The binder, an antibody Fv, covered a largely helical surface on a transcriptional regulator from Thermodesulfobacteriota, where leucines and other nonpolar side chains lay among serines, an asparagine and an aspartate. Every structure and every effect on binding described here was predicted by computation, not measured.

Target: MSQRAVEHCIGRLITDDQFRRMAGVSLSRACLQAGIDLTPAEINLLSLLDLGSLAQVSLCLDPGLHRTARRVGQ

Starting design: VH: QVQLVQSGAEVRKPGASVKVSCKASGDTSVSYRVSWVRQAPGQGLEWMGGINSDFGTTNYAQAFQGRVTITANESTSTAYMELSSLRSEDTAIYYCARRPNFNLGSVYWGAGTLVTVSS VL: DIQMTQSPSTLSASIGDRVTITCRASEGVSYFLAWYQQKPGKAPKLLIYKADSLKSGAPSRFSGSGSGTDFTLTISSLQPDDFATYYCQQYGASLVTFGGGTKLEIK

Structure prediction before any mutation:
Amino acid sequence: MSQRAVEHCIGRLITDDQFRRMAGVSLSRACLQAGIDLTPAEINLLSLLDLGSLAQVSLCLDPGLHRTARRVGQ
Amino acid sequence: QVQLVQSGAEVRKPGASVKVSCKASGDTSVSYRVSWVRQAPGQGLEWMGGINSDFGTTNYAQAFQGRVTITANESTSTAYMELSSLRSEDTAIYYCARRPNFNLGSVYWGAGTLVTVSS
Amino acid sequence: DIQMTQSPSTLSASIGDRVTITCRASEGVSYFLAWYQQKPGKAPKLLIYKADSLKSGAPSRFSGSGSGTDFTLTISSLQPDDFATYYCQQYGASLVTFGGGTKLEIK
């Protein structure tokens, strides 16, 4: 458990569409697959996040910040 | 659309146990929490405990520690609440409420299960 | 367990009145506060979540405000359908707690 892991999870929920969709099914499984080490208590608390709102923020990000996308011609 | 169907009314004697079920239908979400809330006649809402489907994490109100057990069967979409060492004060309507994780604007309530504890 | 103190316990009001109900938490709960409406013989109905977010389909005369420990539910112009019992609920800790309720009665 660490501050870095929580920060990584929240950032990934914003920048990675696939991770966010997987988290909506099971955050613990999504984190396991991504190498993010959260405790059950942290998973329970982060389940209070509104993923729809995070998806809206993600839509407004510069394309270079999206984890699943690579800039064409970079 | 989600509907919650609770098991039928129960009558118990003091000292017995009761187990109430709450089956979700139409729900495609596998990430959720279920709360059990009771309401004695003429009284307010009292949260007893809940379960989060992720890791199966349970939390219980202090007043019910040691007497309540909450479980879920994912394959049948059914949550359970068992209350032991029943007293007359446990006579109440017991509700289940199911809420998808990550979307707190959605909550579905059962119609309630009357549990009567009388000698 | 976080204690939720709801006031008043009973409120008499007339159609058209502006109604205010308050809820205070014994510890900070951020904005993880919901308001429920309950009519006799029915399960509670969610009105407000995240302190100030109106549930889809709820009348716009309902609004919520506050964060941390002090929260308010406001009905801007009371309608006949609004006579009910109202409960606040905190869900910001691992344990959930309801307020004692406010019975809103016709004057």

H: and L: mark heavy- and light-chain residues, numbered sequentially along each chain; unprefixed residues belong to the target. Each variant was made from the best design so far, the reference, and compared with it.

The first variant combined H:D54->Q and H:F102->I. In CDR-H2, H:D54 had hydrogen-bonded to S26, S28 and the L27 and S28 backbone, and touched I43. In CDR-H3, H:F102 had rested against A23, G24, L27, S47 and L51, with a backbone bond to S47. The predicted loss was large. No reliable binding mode emerged, and either mutation could have been responsible.

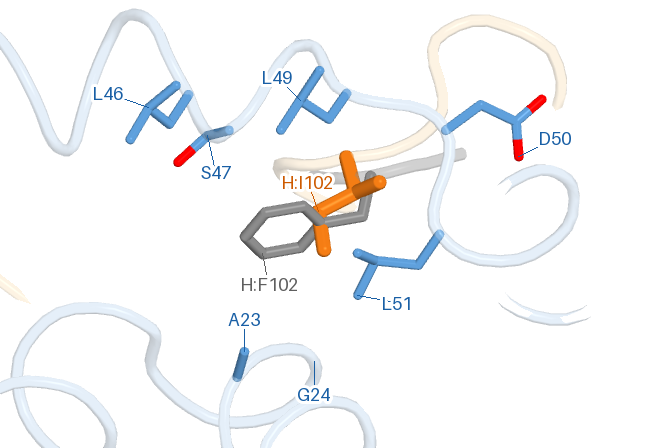
H:F102->I laid onto the reference pose near A23, S47 and L51, with the old side chain gray, the new one orange and target residues blue. Each close-up shows one of several predicted models, with close polar atoms joined by dashes; the text follows the consensus of the predictions, so the two can differ.

H:D54->L and H:F102->L replaced the same polar and nonpolar contacts with leucines. This variant was far less likely to bind, by the model, and could not be placed with confidence. Leucine cannot accept the aspartate's side-chain hydrogen bonds, a plausible but unisolated cause.

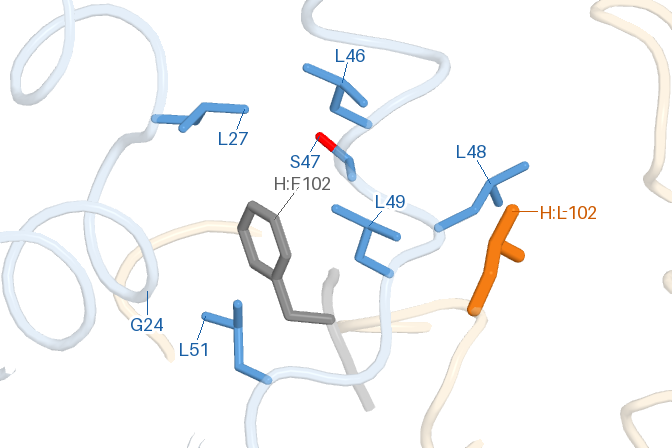
H:F102->L superimposed on the reference pose, near L27, S47 and L51.

H:T57->P altered a CDR-H2 residue that only grazed P40. It was predicted to be tolerated, but was not kept. Proline was equally peripheral, and a new backbone bond between H:S31 and V25 brought no net benefit.

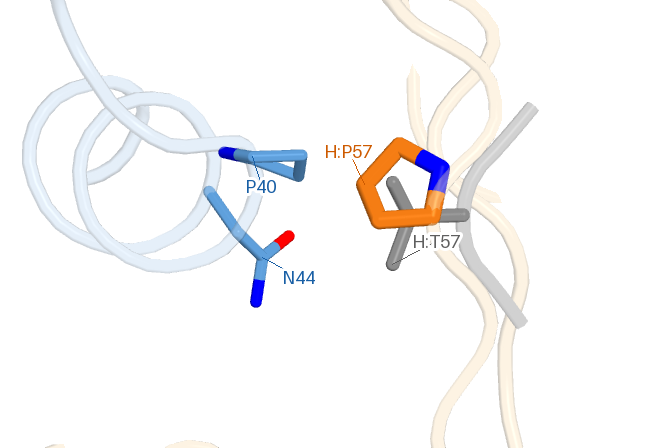
H:T57->P beside P40 and N44.

Next came H:V30->K in CDR-H1 and H:N101->V in CDR-H3, whose original residues lay against V25 and S47, respectively. The modelled interface deteriorated severely. With no dependable pose, a charge beside nonpolar V25 and a branched side chain in CDR-H3 both remained suspects.

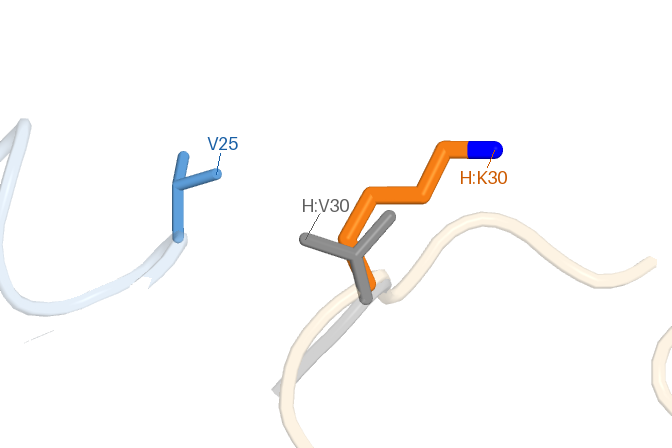
H:V30->K overlaid on the reference pose beside V25.

H:F102->G removed the ring from the patch around L27 and L51, while H:L104->P replaced a leucine touching L48. Predicted binding was essentially unchanged, and the reference stayed. Glycine made backbone bonds to S47 and L51, proline met D50, and L:K50 gained contacts with D50 and S53, while H:D54 lost its bonds to the target backbone. The new contacts may have offset the losses; the ring was evidently dispensable in this setting.

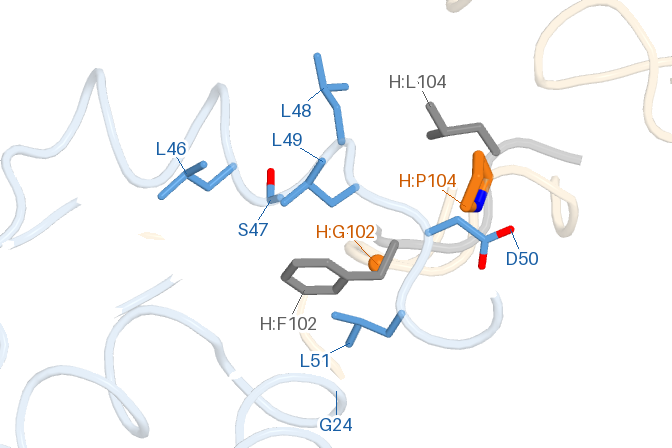
H:F102->G and H:L104->P along the stretch from L46 to L51.

H:F102->M alone exchanged that ring, which covered A23, G24, L27, S47 and L51, for a flexible chain. It gave a predicted gain and became the reference. Methionine gave up G24 but reached L13, and its backbone bonded to both S47 and L51. Additional contacts formed from H:R33 to L48, H:T57 to N44 and H:L104 to D50, though H:D54 lost its bond to the S28 backbone. A slender side chain probably reached further among the leucines while letting the loop backbone settle.

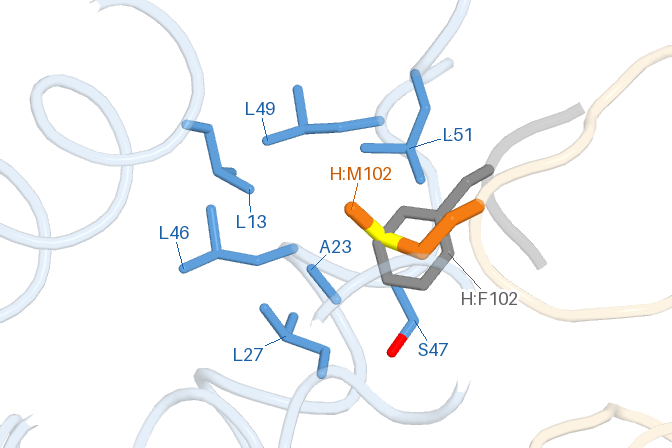
H:F102->M among L13, A23, L27, S47 and L51.

H:S31->V was paired with H:F55->Y; the serine had touched S26, and the phenylalanine S28, P40 and I43. The pair was predicted to be damaging. Both kept those contacts, and valine added a backbone bond to V25, so the contacts did not explain the loss.

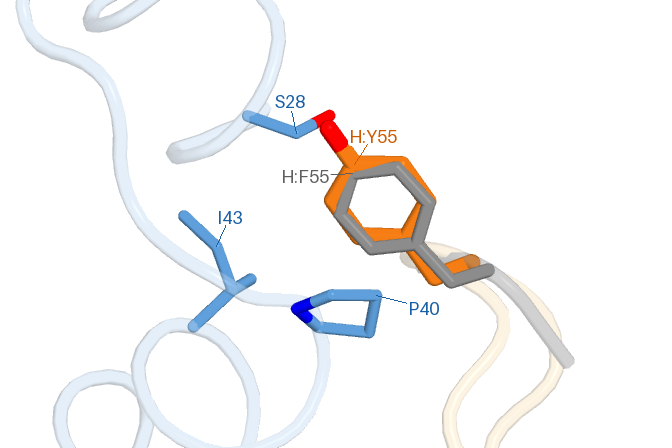
H:F55->Y next to S28, P40 and I43.

H:R33->Q shortened and neutralized a CDR-H1 arginine that hydrogen-bonded to the side chain and backbone of N44 and leaned on L48. A large predicted loss followed. No trustworthy pose remained, perhaps because glutamine could not reproduce those contacts and nothing compensated.

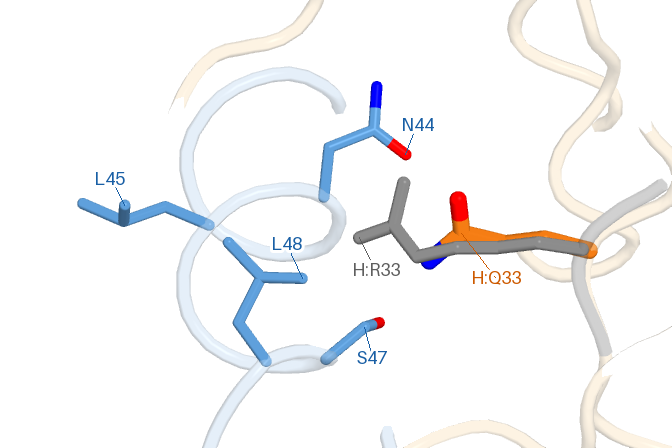
H:R33->Q near N44 and L48.

In the next variant, H:T57->S trimmed a residue resting on N44, and H:N103->V replaced one that skimmed L49 and D50. The modelled interface deteriorated. Serine left N44 and merely brushed P40, valine stayed marginal, and the contacts from H:R33 to L48 and from the L:A93 backbone to N44 disappeared. Looser support around N44 was a possible cause.

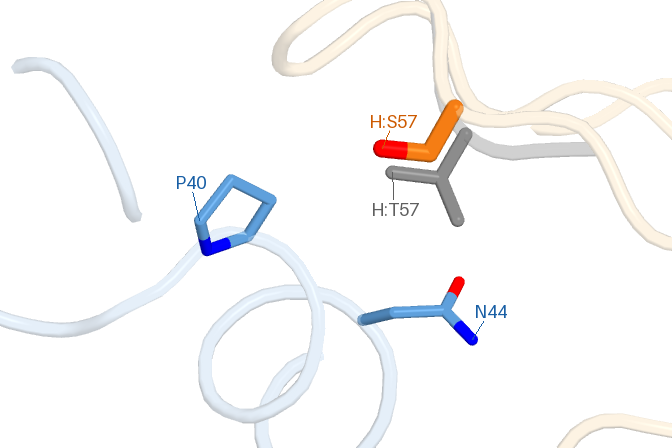
H:T57->S near P40 and N44.

H:V30->L enlarged the residue against V25, and H:R33->E reversed the charge facing N44 and L48. By the model, binding became much less likely. The complex was too uncertain to show new contacts or separate the two effects.

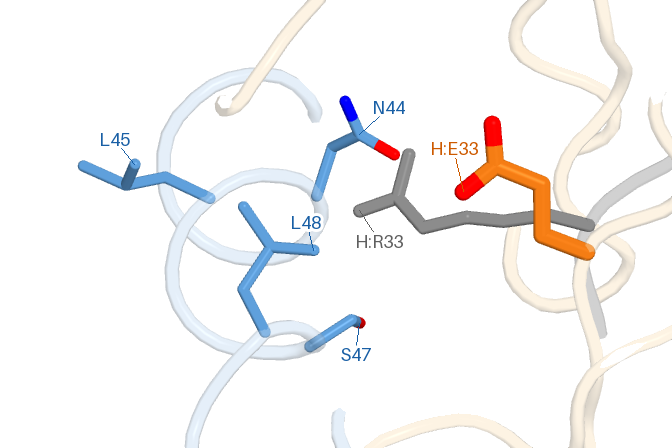
H:R33->E, from the double variant, near N44, S47 and L48.

H:R33->E was then tested alone, again replacing the arginine at N44 and L48. It was predicted to be severely damaging, and no convincing pose was found. Glutamate, which cannot donate arginine's hydrogen bonds, thus sufficed for such a loss, leaving the effect of H:V30->L unknown.

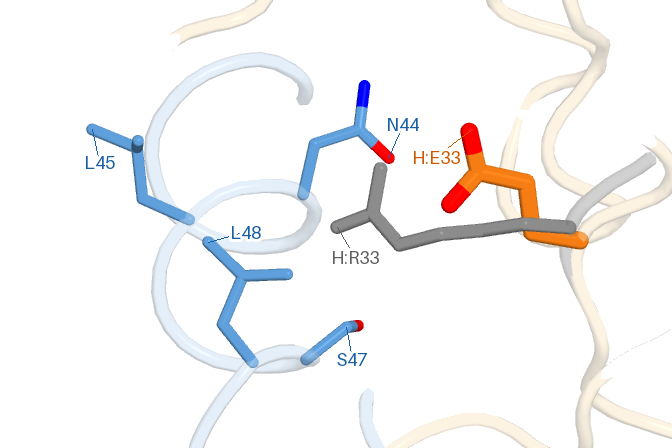
H:R33->E as a single mutation, near N44 and L48.

H:R33->F put an aromatic ring in place of the same arginine, while H:F55->I changed the residue covering S28, P40 and I43. The modelled interface improved, and both mutations were carried forward. H:F33 made no persistent target contact, and isoleucine retained P40 and I43. H:D54 left I43 but regained the S28 backbone, and H:T57 now hydrogen-bonded to N44, which lost its bond to L:A93. Arginine was therefore not indispensable. This rearrangement may have supplied compensation that the glutamine and glutamate variants lacked, but neither mutation could be credited alone.

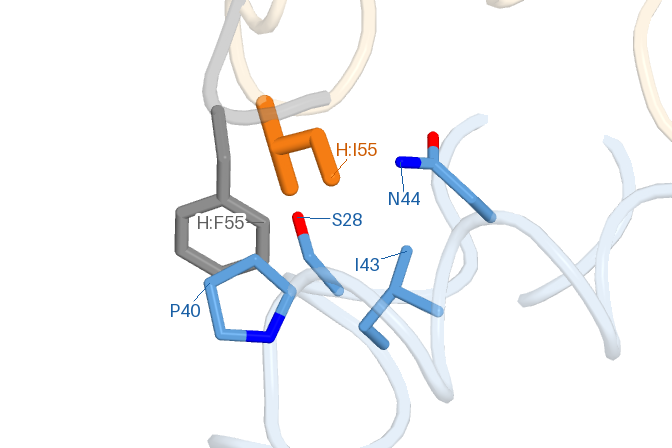
H:F55->I with S28, P40, I43 and N44.

H:S31->G removed a side chain that bonded to the V25 backbone, and L:A93->S changed a CDR-L3 residue in faint contact with N44, L45 and L48. The result was a predicted loss. Glycine kept only the backbone-to-backbone bond, L:S93 had no lasting contact, and H:D54 no longer pressed against S28. The missing hydroxyl or a more flexible CDR-H1 may have contributed.

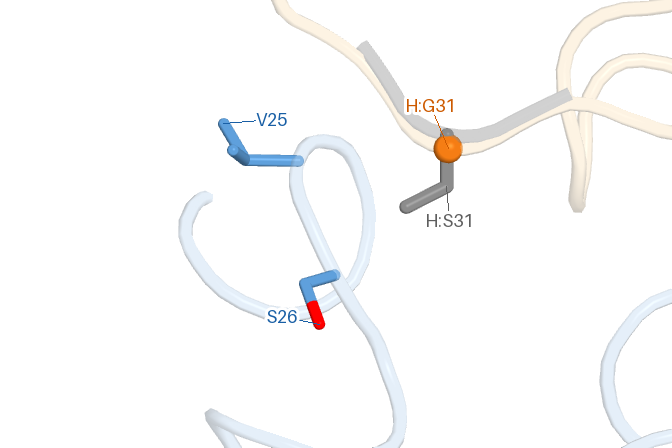
H:S31->G beside V25 and S26.

H:N52->D charged a CDR-H2 residue hydrogen-bonded to N44, and L:F32->L shrank a CDR-L1 residue lying on L48. Together they were predicted to be damaging. Aspartate lost the bond, leucine still met L48, H:I55 gained N44, and H:D54 lost its packing against S28. Replacing an amide donor with a second acid near H:D54 was a plausible cost, although it was not tested separately.

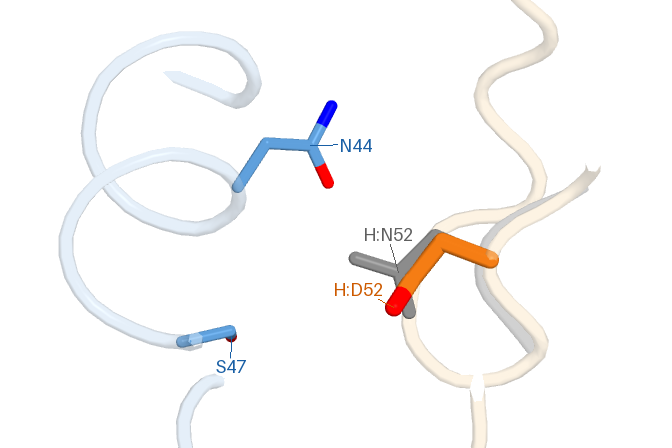
H:N52->D near N44 and S47.

H:L104->P again replaced the leucine on L48, now with L:D52->S at a CDR-L2 position lacking steady target contact. This combination was predicted to be advantageous and became the reference. Proline lay against D50, serine remained out of contact, and H:M102 lost a contact with L49. Proline may have stiffened CDR-H3, or removing an acid may have eased the approach to D50; the pair did not distinguish these explanations.

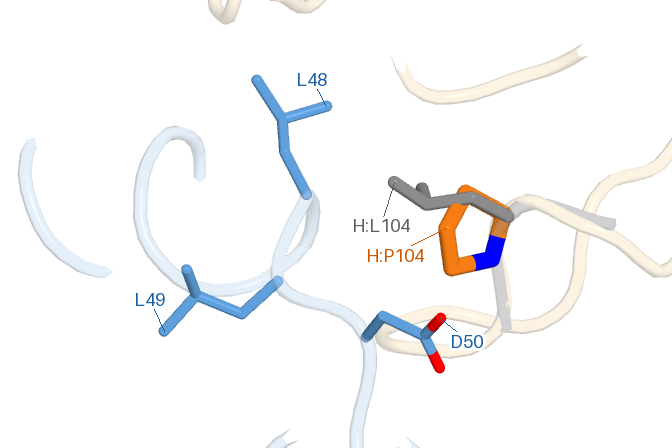
H:L104->P beside L48, L49 and D50.

That design was the best overall, carrying H:R33->F, H:F55->I, H:F102->M, H:L104->P and L:D52->S. It showed a large predicted gain over the start, with moderate confidence in the modelled interface.

Final design: VH: QVQLVQSGAEVRKPGASVKVSCKASGDTSVSYFVSWVRQAPGQGLEWMGGINSDIGTTNYAQAFQGRVTITANESTSTAYMELSSLRSEDTAIYYCARRPNMNPGSVYWGAGTLVTVSS VL: DIQMTQSPSTLSASIGDRVTITCRASEGVSYFLAWYQQKPGKAPKLLIYKASSLKSGAPSRFSGSGSGTDFTLTISSLQPDDFATYYCQQYGASLVTFGGGTKLEIK

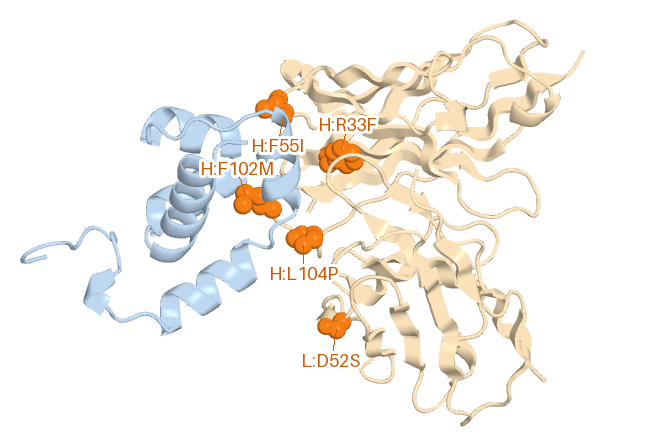
The final complex, with the target pale blue, the binder pale orange and side chains that differ from the start as orange spheres.

The predictions favored a flexible nonpolar side chain at H:102, reaching L13, A23, L27 and L51 while its backbone bonded to S47 and L51. Methionine there was the only gain traced to a single mutation. Other nonpolar contacts came from H:V30 on V25, H:I55 on P40 and I43, and L:F32 on L48. The polar surface was met by short hydrogen-bonding residues: H:S31 at the V25 backbone, H:D54 at S26 to S28, and H:N52 and H:T57 at N44, with H:N101 resting on S47. D50 took a positive partner, L:K50, with H:P104 alongside.

The clearest choices to avoid were glutamine and glutamate at H:33, where the predictions accepted arginine, or phenylalanine together with H:I55. Replacing H:V30, H:S31, H:N52 or H:D54 also accompanied predicted losses, but always alongside another mutation, so the case for preserving them was less certain.